Q: The target is the intracellular proteinase inhibitor BsuPI domain-containing protein from Caldivirga.

Its sequence is: MGKCIVQVDRRKFKLGEVVYIMLTNISDRALYIGSWQVLDSSSGVVFTMEPPQVLIPPSSSIMVTWFQVNNEGAQVKSGKYEIVWKPRDEDGNEYSCSTQIEVT

The starting minibinder is: SKLSPEETFKLLKKLIEEFYEKIEKSGKEDKLVDEKAKELLKKMPDVIKSANEIQHYVLSTPDPEKRKRFFKVGEKLIKKLLKLNAEKEAQ

Here is the predicted structure of the unmutated complex.
């Protein structure tokens, strides 16, 4: 059984639109929400968010936003992006869940 | 501009904490958002770091109902901050 699901409000966004990202813990254990990243299909990591120490219990969700900026604050280009979230359980095991979007 | 990076970060956290304390006590969200966005733009050197720290504060809020409210308010604050910064850069 999977450990998490990453969901977005839309598959396609115009440049500059806010991307709403939801992480859901579908495991039977509490998960630290972990870091999340946005990856460009061709050039790699565009944006990284280091999370606070926050646990979410089974069946709970949390939401974050990406404002379509890279780690230097510049607007990203049109393209395909992958949103990857890496929660951890209390034993320190890291998991990876992702979804794809397109910015036009 | 005379603060060290560490002092700047501590000030940023304090400004965000003060904002949300006021939000909890008041129903005048739009006015508080406008005032705080202007203050953050004036006092902080990096609007992206400010935006990220606002979201970090929201994620660190343990109560689900309070976190949901803080998320909506935080989005308004970040949007206003980025808008004001873009207007400043255009001048």
């Amino acid at each position: 059984m999977g450990k998490c699901i990453v969901q977005v409000d839309r598959r396609k966004f115009k440049l500059g639109e806010v991307v709403y990202i939801m992480l859901t813990n579908i495991s039977d254990r509490a998960l630290y929400i972990g870091s999340w990243q946005v990856l460009d299909s061709s050039s790699g990591v565009v944006f990284t968010m280091e999370p606070p120490q926050v646990l979410i219990p089974p069946s709970s969700s949390i939401m974050v936003t990406w404002f379509q900026v890279n780690n230097e604050g510049a607007q990203v280009k049109s393209g395909k992006y992958e949103i990857v979230w890496k929660p951890r359980d209390e034993d320190g095991n890291e998991y990876s869940c992702s979804t794809q979007i397109e910015v036009t | 501009s005379k603060l060290s990076p560490e002092e700047t970060f501590k000030l940023l956290k304090k400004l965000i904490e003060e904002f949300y304390e006021k939000i909890e006590k008041s129903g005048k969200e739009d006015k508080l958002v406008d005032e705080k966005a202007k203050e953050l733009l004036k006092k902080m050197p990096d609007v992206i770091k400010s935006a990220n720290e606002i979201q970090h504060y929201v994620l660190s809020t343990p109560d689900p109902e309070k976190r949901k409210r803080f998320f909506k308010v935080g989005e308004k604050l970040i949007k206003k901050l980025l808008k004001l910064n873009a207007e400043k850069e255009a001048q």

A: Every structure and binding effect discussed here is a computed prediction, not a measurement.

Q: The first round is H56->M, on the binder's third helix, where the histidine rests against the target's P52. What happens?

A: The two versions are about level by the score, so the start remains the working design. Methionine touches the target's P51 as well as P52, but extra nonpolar contact with this loop seems to add little.

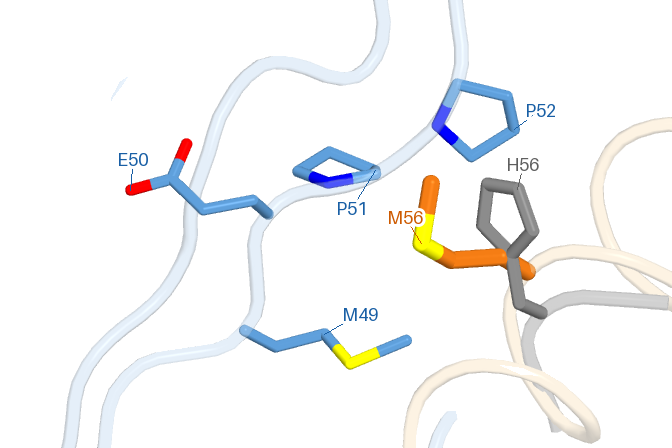
H56->M beside target M49, E50, P51 and P52, with the old side chain gray, the new one orange and target residues blue. Dashes in these pictures mark polar contacts in a single prediction; the text counts only contacts that most of the models share.

Q: Binder E89, on helix 4, has no steady contact with the target. What does E89->K do?

A: It outperforms in silico and is kept. The lysine hydrogen-bonds to the backbone of target E72. Elsewhere, binder H56 gains a hydrogen bond to the target's E50 backbone and binder L82 meets V69, while binder I48 and F71 lose touch with V69 and V64, respectively. A positive side chain probably suits the acidic E72 better than another glutamate does.

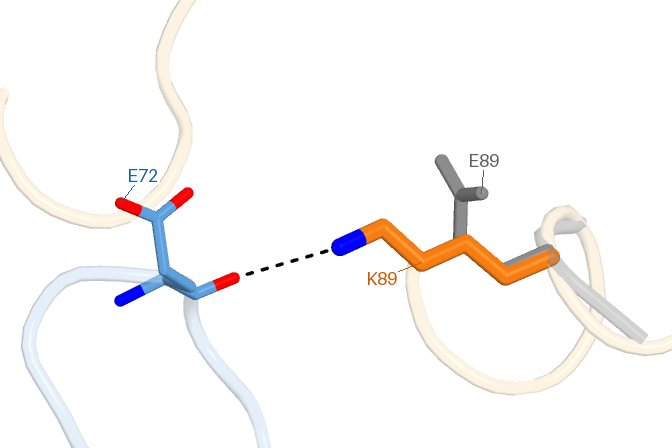
E89->K near target E72, with the old binder laid onto the new pose.

Q: On the same helix, E75 hydrogen-bonds to target Y20 and lies against Y20 and F67. How does E75->I fare?

A: There is no real predicted change, and glutamate stays. Isoleucine touches target Y20, T65 and F67, but its side chain cannot hydrogen-bond, and the binder's L82 and K89 lose their links to V69 and E72. Nonpolar contact with the aromatic rings may offset those losses.

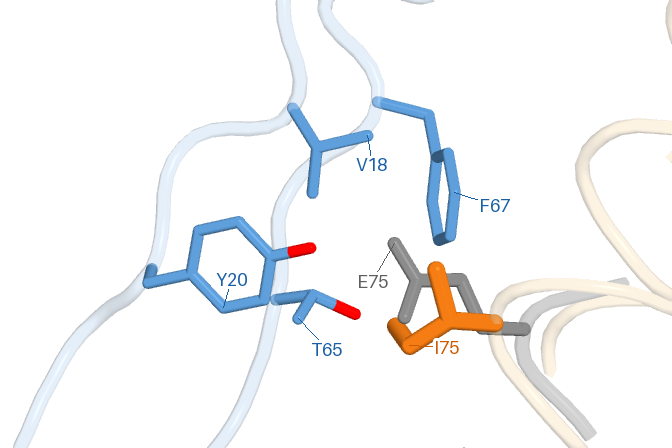
E75->I among target V18, Y20, T65 and F67.

Q: Binder L59, on helix 3, sits against target P52 and V64. What about L59->K?

A: That is a large predicted loss, and leucine is retained. The variant has no reliable modelled placement, so its contacts are unknown. A likely cause is the cost of burying a charge in a nonpolar patch.

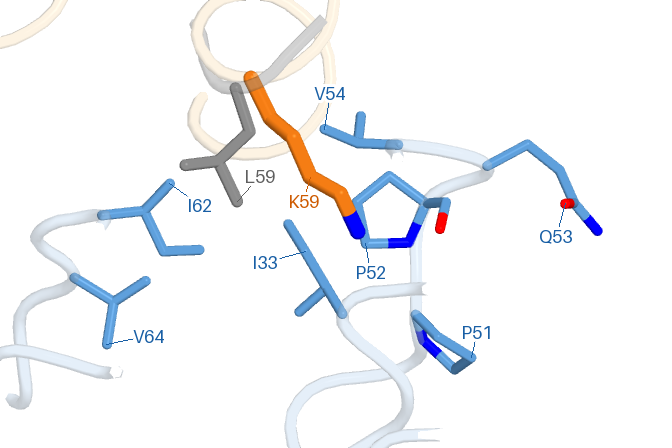
L59->K laid onto the earlier design's pose, near target I33, P52, V54, I62 and V64.

Q: Binder N52, also on helix 3, leans on target M49. How does N52->M compare?

A: It is inferior by the score and is dropped. Methionine still touches M49, and binder F71 regains target V64, but the binder's L82 loses V69 and its K89 loses the bond to E72. The longer side chain may shift how the binder sits, though the local contact does not explain the result.

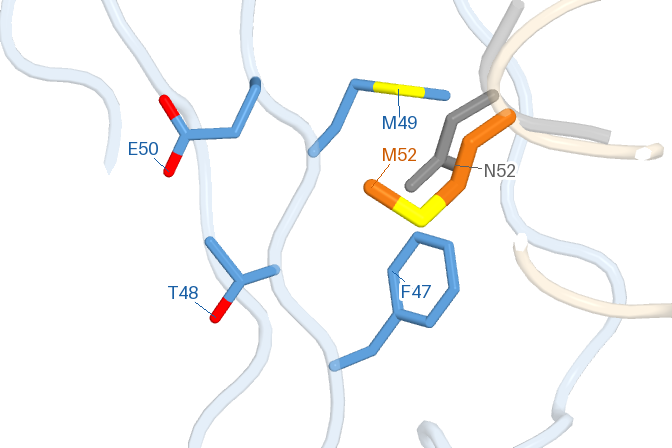
N52->M beside target F47, T48, M49 and E50.

Q: Binder H56 now touches target E50 and P52 and hydrogen-bonds to the E50 backbone. What comes of H56->N?

A: A predicted gain, so asparagine joins the working design. It keeps the backbone bond and contacts target P51 and P52, although binder Q55 loses its bond to the target's T65 backbone. A compact polar side chain may fit comfortably beside the prolines while still donating a hydrogen bond.

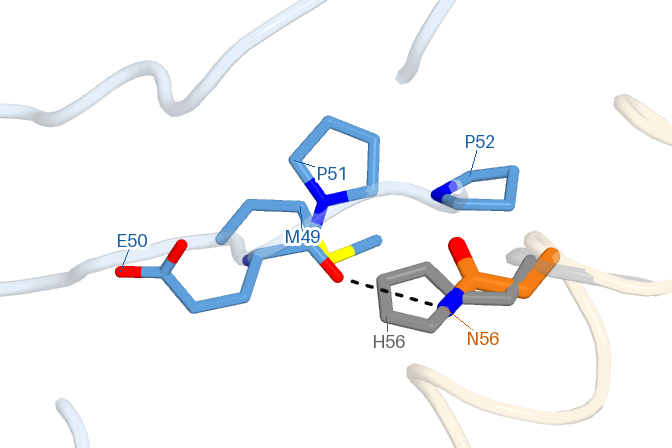
H56->N beside target M49, E50, P51 and P52.

Q: This round pairs N52->E with K79->F. Binder N52 touches target M49, and binder K79, on helix 4, touches F67. What is the result?

A: The pair underperforms badly in silico and is discarded, with no trustworthy arrangement of the complex to inspect. Glutamate might be unwelcome near the target's acidic E50, or phenylalanine might crowd F67, but neither swap is tested alone.

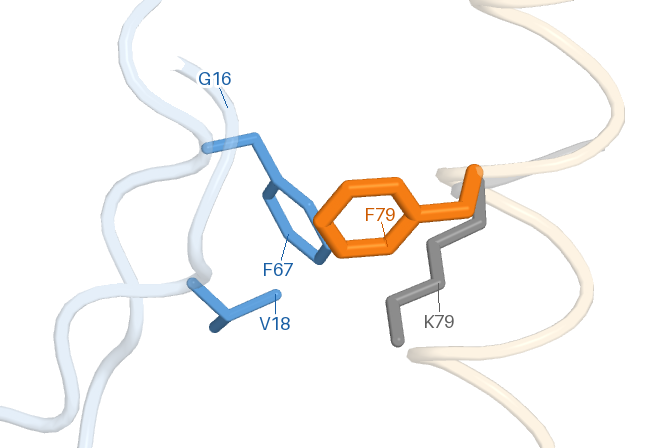
K79->F laid onto the earlier design's pose, near target G16, V18 and F67.

Q: Binder L59 currently contacts target I33, P52 and V64. What does L59->F give?

A: A design far inferior by the score, with no dependable pose, so leucine stays. Since both lysine and phenylalanine fare poorly, this patch probably needs leucine's size and shape as well as its nonpolar character.

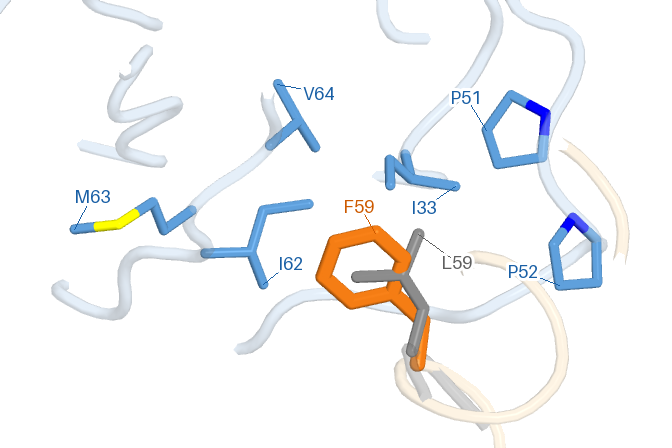
L59->F among target I33, P51, P52, I62, M63 and V64.

Q: Binder N56 bonds to the target's E50 backbone and touches P51 and P52. How about N56->Y?

A: The predicted loss is large, and the swap is not kept. Tyrosine still meets both prolines but gives up the E50 bond. Binder Q55 recovers its bond to the target's T65 backbone and loses contact with V64. Methionine was tolerated here earlier without that E50 bond, so tyrosine's bulk is probably part of the problem.

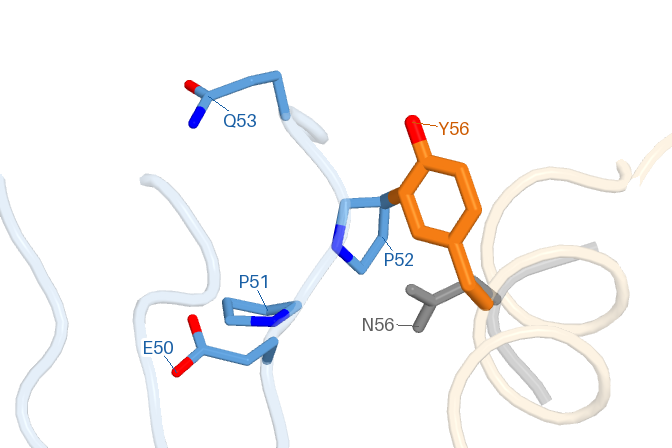
N56->Y beside target E50, P51, P52 and Q53.

Q: Binder S60, on helix 3, only grazes target P52 and V54. What happens with S60->R?

A: It is superior by the score and enters the working design. Arginine settles against P52, plausibly because its long side chain spans a gap that serine cannot. No salt bridge appears, so reach may matter more than charge.

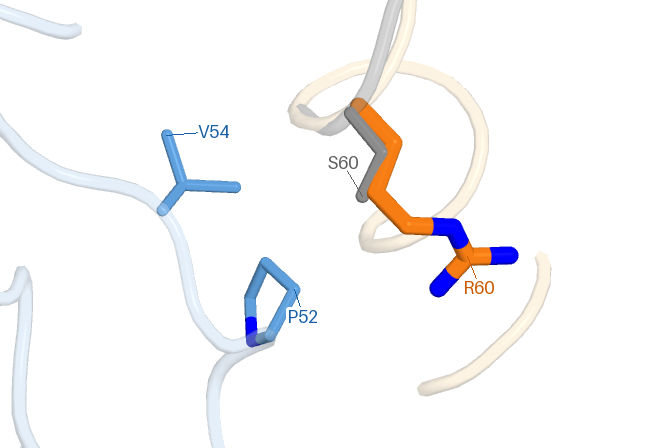
S60->R near target P52 and V54.

Q: Earlier on that helix, I48 nestles against target F47, N71 and G73. How does I48->S do?

A: It underperforms in silico, so isoleucine remains. Serine touches N71 and hydrogen-bonds to its backbone, and binder Q55 regains its bond to the target's T65 backbone, but the F47 and G73 contacts disappear. The added hydrogen bonds apparently do not repay the lost nonpolar packing.

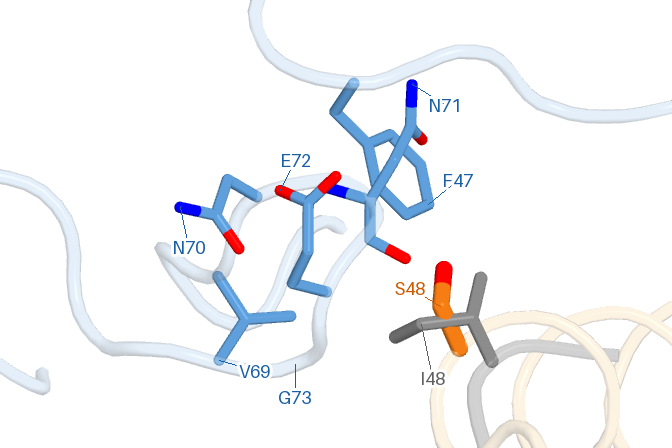
I48->S among target F47, V69, N70, N71, E72 and G73.

Q: Next come F9->K and N56->H together. Binder F9, on helix 1, makes no lasting target contact, while binder N56 touches P51 and P52 and bonds to the E50 backbone. What follows?

A: A predicted gain, and both swaps are carried forward. K9 has no lasting target contact either. H56 keeps the E50 bond and touches target M49 and P52. Binder N52 and Q55 gain hydrogen bonds to the backbones of target T48 and T65, respectively. Binder L59 trades P52 for I62, and Q55 leaves V64.

Asparagine was favored over histidine earlier, so K9 may help indirectly, or the arrival of R60 may have changed what suits position 56. Neither swap can take the credit alone.

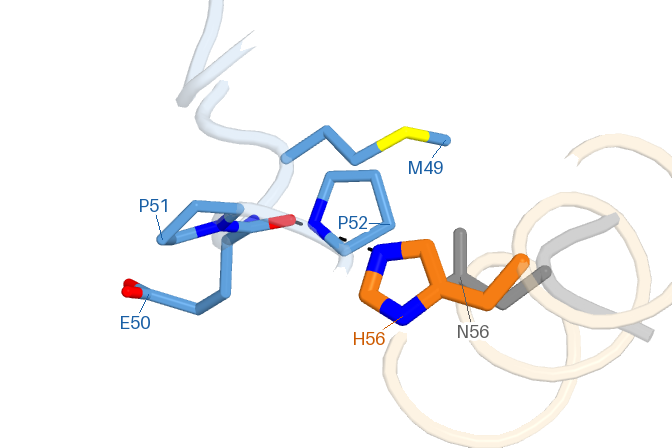
N56->H beside target M49, E50, P51 and P52.

Q: On helix 4, binder E75 bonds to target Y20 and touches Y20 and F67, and binder I78 also touches F67. What about E75->K with I78->R?

A: Together they are far inferior by the score and are set aside. No convincing pose emerges. Adding positive charges beside an aromatic patch, on a helix already rich in lysine, may disrupt the fit, but the two effects cannot be separated.

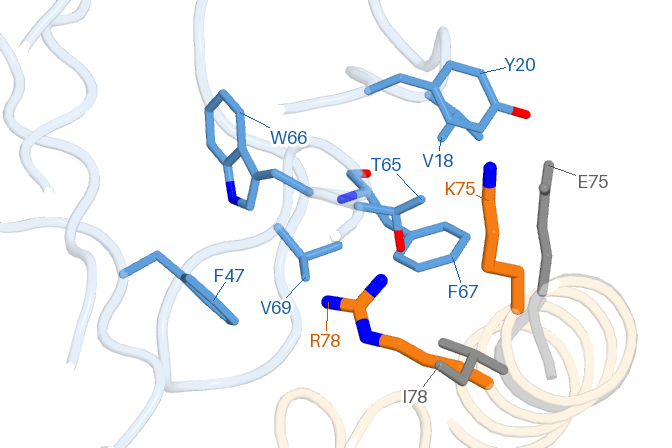
E75->K and I78->R laid onto the earlier design's pose, near target Y20, T65, F67 and V69.

Q: Binder L82 lies against target F67 and V69. How does L82->F turn out?

A: It brings a large predicted loss, and the working design keeps leucine. Phenylalanine reaches the same residues, while binder N52 loses its bond to the target's T48 backbone. The larger ring may push the binder slightly out of place.

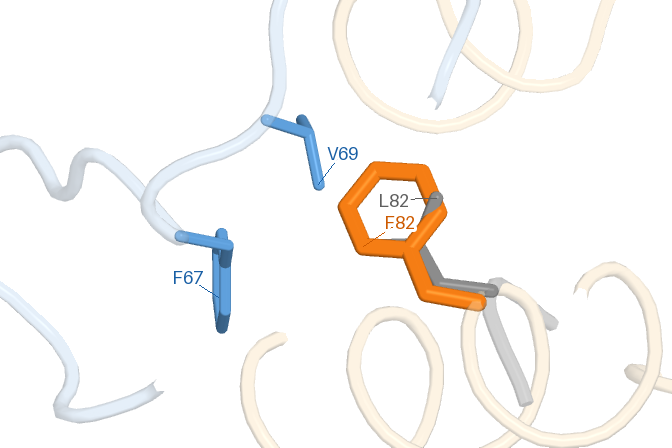
L82->F against target F67 and V69.

Q: And if I78->S accompanies L82->F? In the working design, both binder residues touch target F67, and L82 also touches V69.

A: The pair underperforms the working design in silico and is dropped, though the loss is smaller than with L82->F alone. S78 still touches F67, and F82 meets F67 and V69. Binder L59 regains target P52, and the bond from binder N52 to T48 is again missing. A smaller residue at 78 may leave some room for the ring at 82.

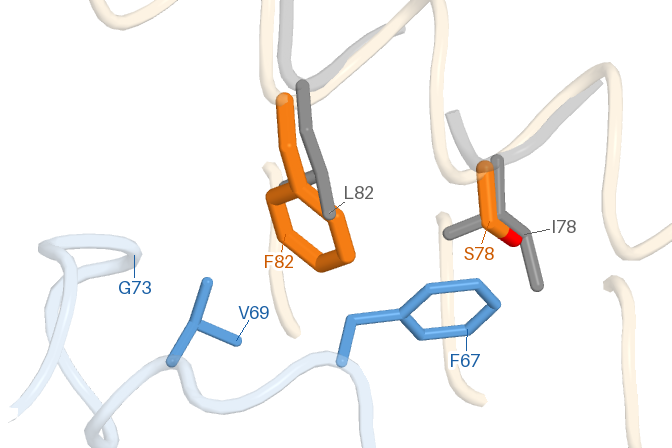
I78->S and L82->F near target F67, V69 and G73.

Q: Binder E75 still hydrogen-bonds to target Y20 and rests against Y20 and F67. What does E75->R do?

A: It is inferior by the score, by a wide margin, so glutamate stays. Arginine keeps the same partners, including the Y20 bond, so the contacts do not explain the loss. Because neutral isoleucine was tolerated, positive charge is a plausible cause, perhaps through repulsion from the binder's nearby K79.

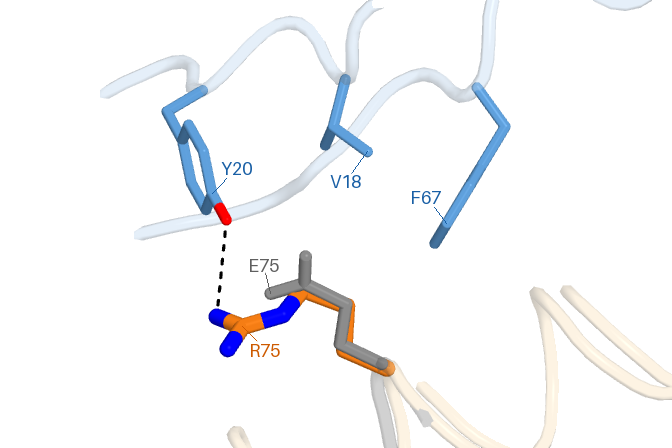
E75->R beside target V18, Y20 and F67.

Q: Which design comes out best overall?

A: The one carrying F9->K, S60->R and E89->K, with position 56 back at histidine. It far outperforms the start in silico, and its interface is predicted with confidence.

Its sequence is: SKLSPEETKKLLKKLIEEFYEKIEKSGKEDKLVDEKAKELLKKMPDVIKSANEIQHYVLRTPDPEKRKRFFKVGEKLIKKLLKLNAEKKAQ

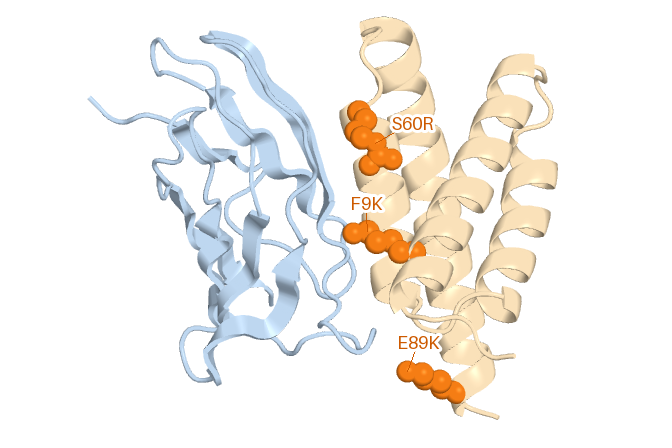
The whole final complex, with the target pale blue, the binder pale orange and side chains that differ from the start as orange spheres.

Q: What does this target want from a binder?

A: The predictions favor a face built from helices 3 and 4, with medium-sized nonpolar side chains at key spots: binder I48 against target F47, N71 and G73, binder L59 against I62 and V64, and binder L82 against F67 and V69. The binder's I78 and K79 also flank F67, and its F71, never swapped, covers target Y20 and the strand from M63 to T65.

Around these, the best model places hydrogen-bond donors toward the target's backbone: binder N52 to T48, Q55 to T65, H56 to E50 and K89 to E72. The predictions favor histidine or asparagine at 56, the reach of arginine at 60, and lysine over glutamate at 89. Position 75 accepts glutamate or isoleucine beside target Y20.

They disfavor bulky aromatic rings at 56, 59 and 82, positive charge at 59 or 75, methionine at 52, and trading the nonpolar bulk of I48 for a small polar side chain.